Engineer: The target is an LprI family lysozyme inhibitor protein from Bacillaceae: MKEKYVKKINETKSEVEKLEATDSSTYALKKVEDDRWEIWDKLLNEIYGALKEQLSAEEMDQLKEEQRNWIKNRDERALEASLKYKGGTQEHLEYSAVSANITEERCYELVEDYMK
The starting nanobody, numbered sequentially along its chain, is: EVQLVESGGGLVQPGGSLRLSCAASGFTFSTSSLAWFRQAPGKEREGVSGIIIRLDLTYYADSVKGRFTISSDNAKNTVYLQMNSLRPEDTAVYYCARSRGQQLVSLLASFYDYWGKGTLVTVSS

In silico complex, binder last:
Amino acid sequence: MKEKYVKKINETKSEVEKLEATDSSTYALKKVEDDRWEIWDKLLNEIYGALKEQLSAEEMDQLKEEQRNWIKNRDERALEASLKYKGGTQEHLEYSAVSANITEERCYELVEDYMK
Amino acid sequence: EVQLVESGGGLVQPGGSLRLSCAASGFTFSTSSLAWFRQAPGKEREGVSGIIIRLDLTYYADSVKGRFTISSDNAKNTVYLQMNSLRPEDTAVYYCARSRGQQLVSLLASFYDYWGKGTLVTVSS
């Protein structure tokens, strides 16, 4: 189980490294970060679903509450980071980039901390 | 095919209430993240409220906190927006949207890939 998802994380990392912006504009860079975020979010939800099938009901209740809190914390951290660029296209770019990074980290955390 | 169909809009006096519905089809509802956006004439579309259905986690723009409530009925594949204490500045076309991801509470429109046609809410004396 854990080995399967470590492999999927490595494959996902290779996939996102191939994303390329169409130009150097912040609009094109934000699209890359949104796509990267979406890719990690999909893997996160696959990992979460796999844990739901293996953890006890009590363990899963604890994980659900942890996940709810993690999402709030991710949004707050991404917003805080983006405020350095308030009012510009870089604000939303930074939000997307930080959100993607934190989502990637969560995939590693769930596999390492909860999978056998 | 993904479809989002809004209903429940109308004319209401300030201080009144409305409930909007968004009937969803063509995708797995129970693992989705959905949101309401609105657009007033001459203004950009803005996020109102979102829900991560799998986690029952709701999210609100500051301008509507305490007045609006988002909810879902998984048996009917439907998301609701209960709007109370309506103000003239709430006048807009309200859109239901589906997130590109499953665990998102962002109100940035770029995170949403499917949109309904909208339902008009007019708050006027």

Analyst: All structures and binding effects here come from computation, not measurement.

Engineer: What do R100G and L108R do in the binder's CDR3?

Analyst: They bring a large predicted loss. Arg100 forms salt bridges with target Asp35 and Glu38 and rests against Asp34, whereas glycine holds no steady contact. Position 108 meets target Tyr95 either way. Losing the charge pairing probably matters, though contacts with target Ile71 and Arg74 also fall away.

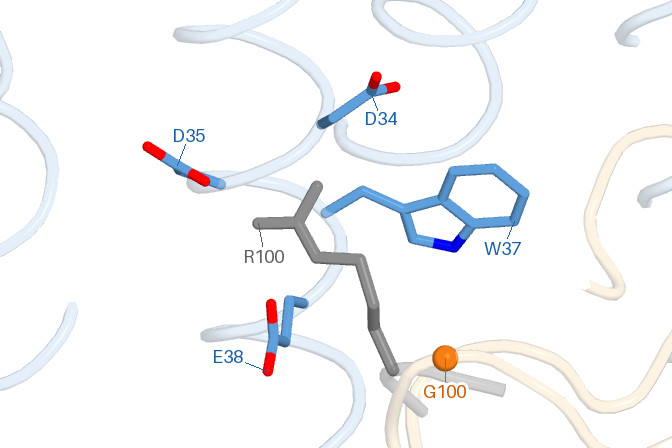
R100G beside target Asp34, Asp35, Trp37 and Glu38, with the old side chain gray, the new one orange and target residues blue. Only one of the repeated predictions is pictured each time, with dashes for its possible hydrogen bonds; some don't hold up in repeat predictions, and the text doesn't count them.

Engineer: How about D56P in CDR2 with S99G in CDR3?

Analyst: The pair gives a predicted loss. Proline keeps Asp56's backbone hydrogen bond to target Arg68, and position 99 has no stable contact before or after. Binder Arg54 drops a hydrogen bond to target Asn45, perhaps because the loops' flexibility changes.

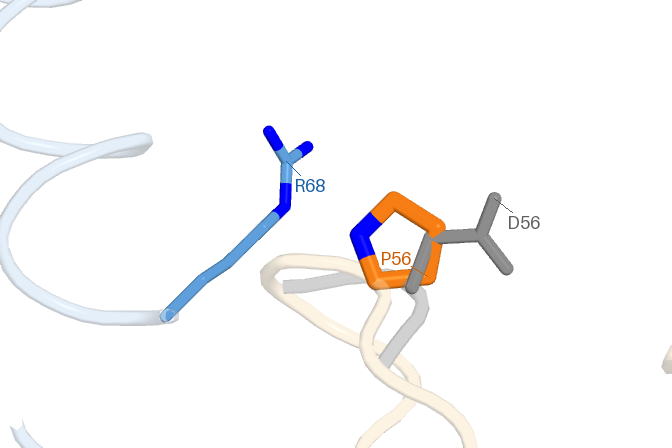
D56P near target Arg68.

Engineer: And S110K with F111P, both in CDR3?

Analyst: Again a predicted loss, with a shifted pose. Ser110 only grazes target Lys30, while lysine reaches Glu91, Leu79 and Tyr95. Proline keeps Phe111's contacts with target Trp37 and Tyr95, but not Ser96. Binder Arg54 leaves target Asn45 and Tyr48, which may outweigh the new contacts.

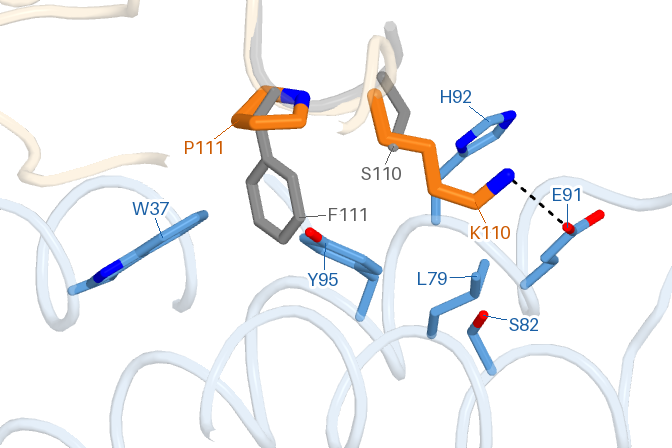
S110K and F111P near target Trp37, Glu91 and Tyr95, with the old binder laid onto the new pose.

Engineer: What happens with R100H and S106F?

Analyst: The predicted loss is large, and no reliable pose emerges. Histidine is shorter than Arg100 and mostly neutral, so probably pairs poorly with target Asp35 and Glu38. Phenylalanine also adds bulk where Ser106 meets target Tyr95.

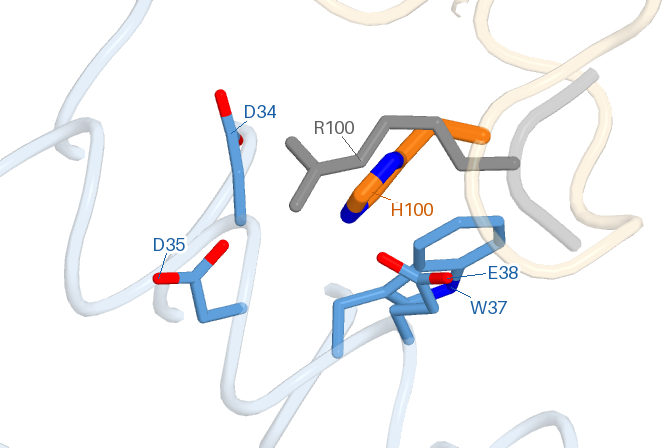
R100H laid onto the earlier pose, near target Asp34, Asp35 and Glu38.

Engineer: What about R54A in CDR2 with Q103L in CDR3?

Analyst: Together they produce a predicted loss. Alanine gives up Arg54's hydrogen bonds to target Asn45 and its packing against Tyr48. Leucine keeps Gln103's backbone bonds to target Asp41 and Arg74, but trades side-chain bonds to Asn45 and Gln67 for nonpolar contact with Leu44. Either substitution could be responsible.

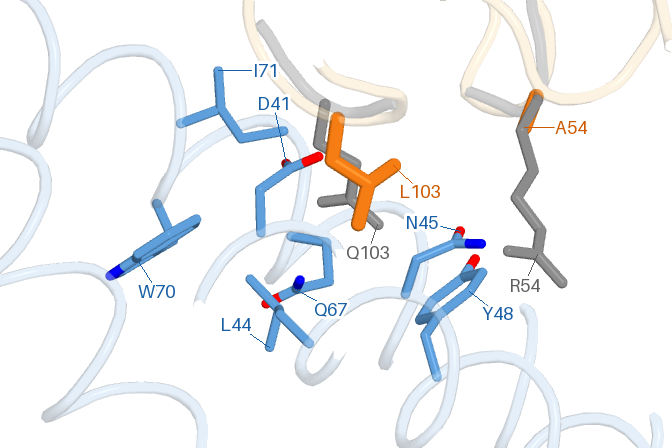
R54A and Q103L near target Leu44, Asn45, Tyr48 and Gln67.

Engineer: Suppose the design carries L57F and S110E.

Analyst: A large loss is predicted, in a different pose. Leu57 lies against target Arg68 and Ile71, but phenylalanine ends up at Asp34 and Trp37. Glu110 pairs with target Lys52, away from Lys30. Such a rearrangement says little about either residue's fit at its original site.

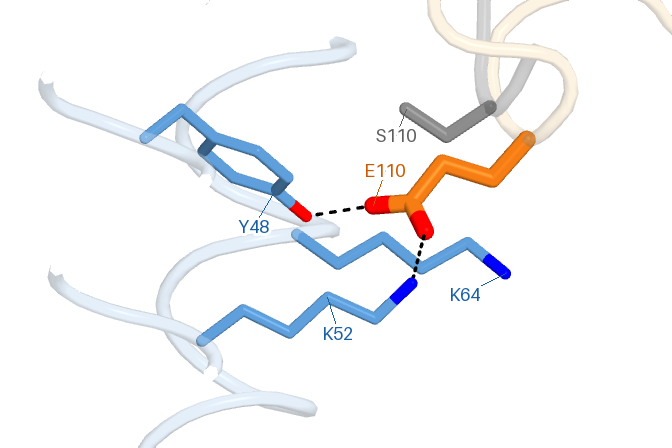
S110E near target Tyr48, Lys52 and Lys64, with the old binder laid onto the new pose.

Engineer: How do D56Y and S110L fare?

Analyst: They show a large predicted loss, with no dependable pose. Tyrosine removes an acid near target Arg68, and leucine puts a nonpolar group near Lys30. Asp56 bonds through its backbone and Ser110 makes little contact, so the contacts leave this unexplained.

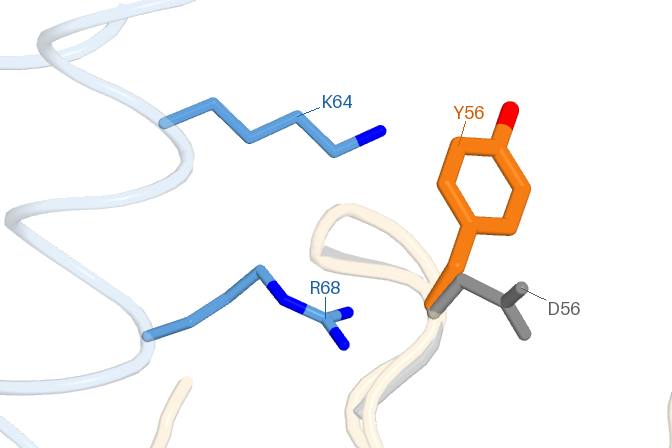
D56Y laid onto the earlier pose, near target Lys64 and Arg68.

Engineer: And D56M with G101D?

Analyst: This too is a large predicted loss, and the pose is uncertain. Methionine removes the same acid. Gly101 in CDR3 skims target Trp37 and Asp41, where aspartate might crowd the loop and repel the target's acids.

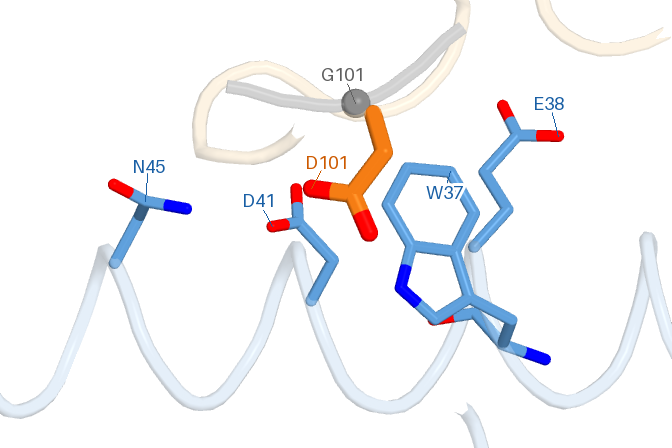
G101D laid onto the earlier pose, near target Trp37, Glu38 and Asp41.

Engineer: What comes of S99Y and V105A in CDR3?

Analyst: A predicted loss, which the contacts do not explain. Tyr99 brushes target Asp41, where serine had no steady contact, and position 105 remains marginal near target Asp75.

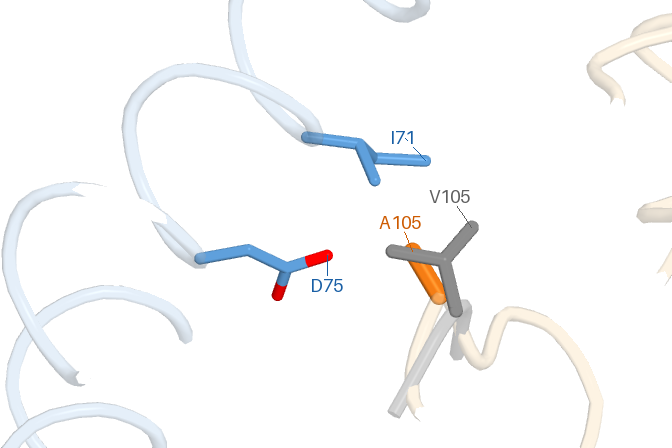
V105A beside target Ile71 and Asp75.

Engineer: What if D56Y is paired with R54N?

Analyst: The result is a predicted loss. Asparagine loses Arg54's bonds to target Asn45 and hardly reaches Tyr48, suggesting that length matters there. Tyr56 keeps the backbone bond to target Arg68, so tyrosine need not disrupt the pose.

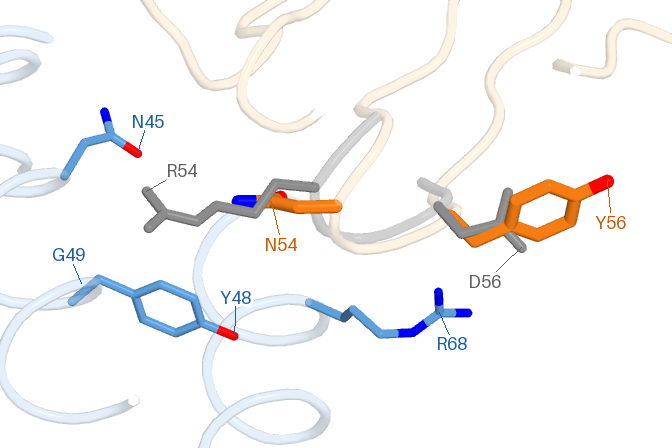
R54N and D56Y near target Asn45, Tyr48 and Arg68.

Engineer: How about R100P with V105T?

Analyst: That design suffers a large predicted loss and has no trustworthy pose. Val105 has little contact to lose, whereas proline cannot replace Arg100's salt bridges. Every replacement of Arg100 has fared badly, suggesting an anchor, though each came with another substitution.

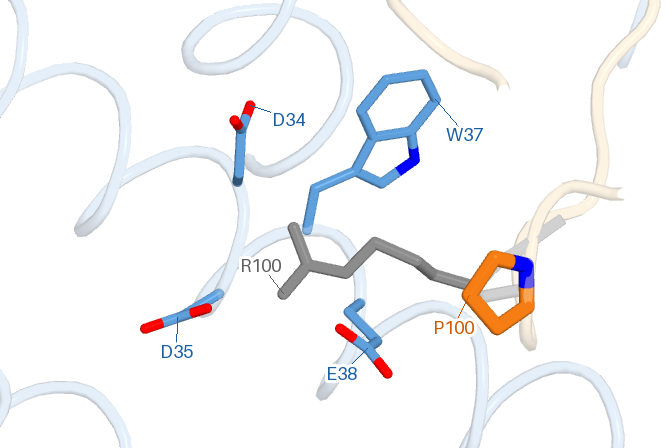
R100P near target Asp34, Asp35, Trp37 and Glu38.

Engineer: What do I52T and L57V do in CDR2?

Analyst: Predicted binding is essentially unchanged. Threonine loses Ile52's packing on target Ile71, while valine keeps Leu57's contacts with target Arg68 and Ile71 and adds Lys72. This patch seems to tolerate smaller side chains. The starting sequence remains the working design.

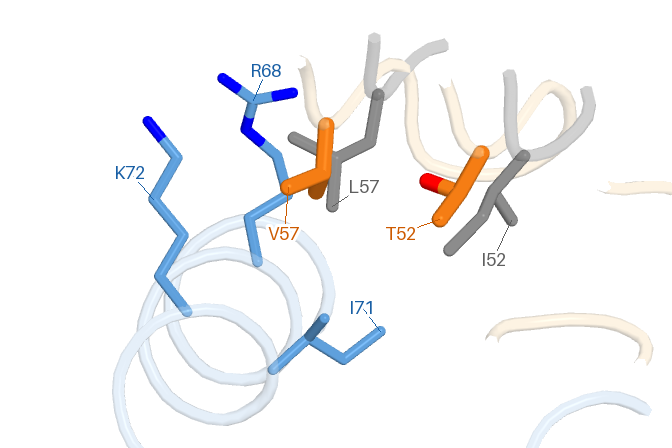
I52T and L57V near target Arg68, Ile71 and Lys72.

Engineer: And D56F with F111A?

Analyst: A large predicted loss follows, without a credible pose. Alanine removes the ring that meets target Trp37, Tyr95 and Ser96. That could be costly, but its effect cannot be separated from replacing Asp56 near target Arg68.

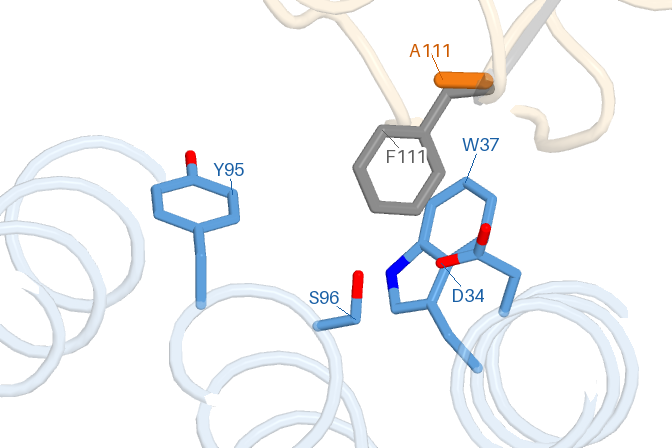
F111A laid onto the earlier pose, near target Trp37, Tyr95 and Ser96.

Engineer: What about Q103L with L104S?

Analyst: These give a predicted gain and enter the working design. Leu103 again packs against target Leu44 and Asn45 and keeps its backbone bonds. Ser104 retains Leu104's contact with target Trp37 and adds hydrogen bonds to Asp41 and Arg74, which a small hydroxyl suits. Binder Thr31 gains a backbone bond to target Asn45. In hindsight, R54A looks the likelier cause of the earlier loss with Q103L.

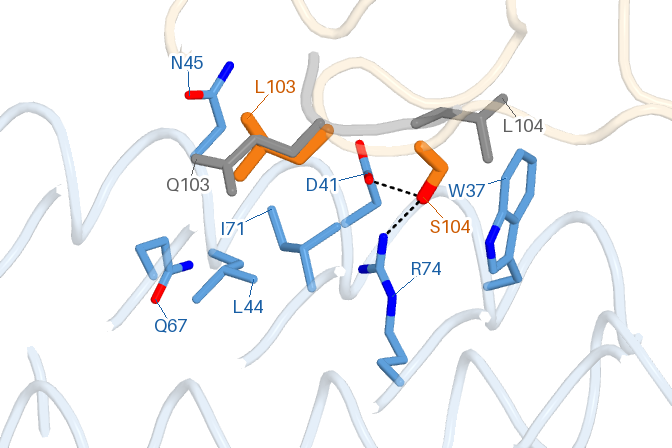
Q103L and L104S near target Trp37, Asp41, Leu44 and Arg74.

Engineer: On that background, what do Q102H and F111Y do?

Analyst: They add a predicted gain, and both carry forward. Histidine keeps Gln102's backbone bond to target Asp41 and packing on Asn45, but loses a hydrogen bond to Asn45, as does binder Thr31. Tyr111 stays on target Trp37 and leaves His92 and Tyr95, while binder Leu108 picks up His92. These contacts do not clearly account for the gain.

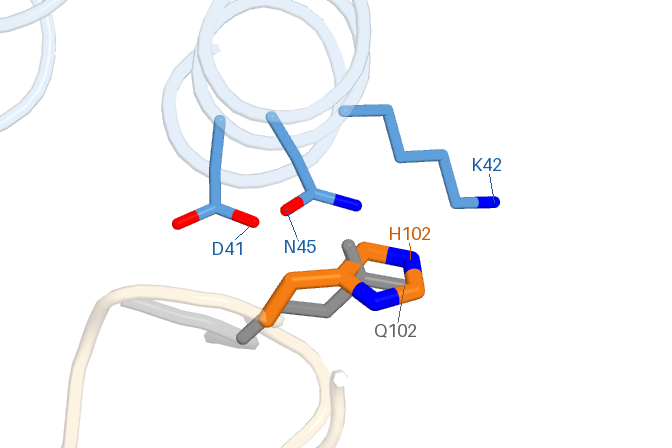
Q102H beside target Asp41, Lys42 and Asn45.

Engineer: What about adding Y59F in CDR2 and S110E?

Analyst: The outcome is a predicted gain, so both join the working design. Phenylalanine loses Tyr59's hydrogen bond and close packing with target Asp75. Unlike Ser110, glutamate forms a salt bridge with target Lys30, despite the nearby negative charge of Asp34. Binder Tyr111 now bonds to target Lys30 and Ser96, and binder Arg100 takes over its packing on Trp37. The new polar contacts plausibly help, though neither substitution is isolated. The earlier loss with S110E involved L57F and another pose.

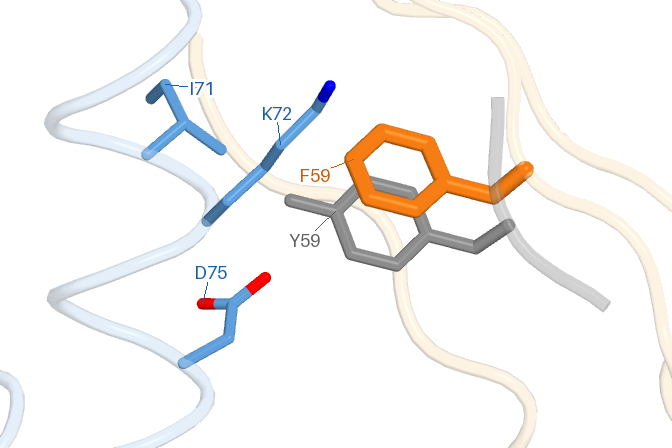
Y59F near target Ile71, Lys72 and Asp75.

Engineer: Which design is best overall?

Analyst: The one with Y59F, Q102H, Q103L, L104S, S110E and F111Y, a large predicted gain over the start with a confidently modelled interface: EVQLVESGGGLVQPGGSLRLSCAASGFTFSTSSLAWFRQAPGKEREGVSGIIIRLDLTFYADSVKGRFTISSDNAKNTVYLQMNSLRPEDTAVYYCARSRGHLSVSLLAEYYDYWGKGTLVTVSS

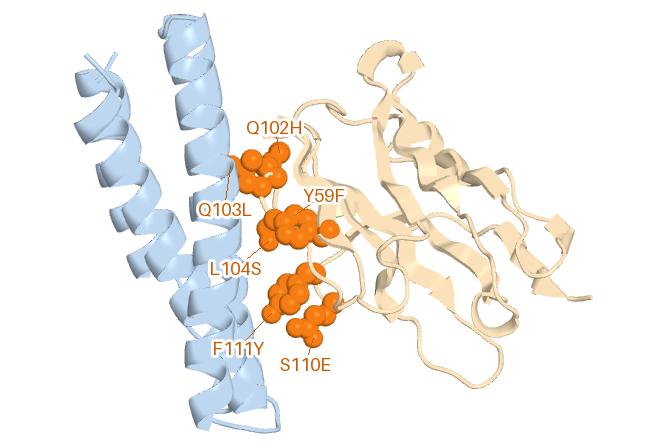
The final complex, with the target pale blue, the binder pale orange and side chains that differ from the start as orange spheres.

Engineer: So what does this target want from a binder?

Analyst: On this largely helical surface, the predictions favor binder Arg100 against target Asp35 and Glu38, and long, hydrogen-bonding Arg54 against Asn45 and Tyr48. Aliphatic side chains at binder positions 52, 55 and 57 cover target Ile71, while the backbone at 55 and 56 holds Arg68.

In CDR3, they favor backbone bonds from His102 and Leu103 to target Asp41, with Leu103 also holding Arg74 and covering Leu44. Small, polar Ser104 suits the spot beside target Trp37, although its added hydrogen bonds are not seen in the final model. Binder Glu110 and Tyr111 supply an acid and an aromatic hydroxyl for target Lys30.

They disfavor replacing either arginine, removing the ring at 111, putting an acid at 101, or changing Asp56 or Ser99. Since the substitutions all come in pairs, each individual preference remains an inference.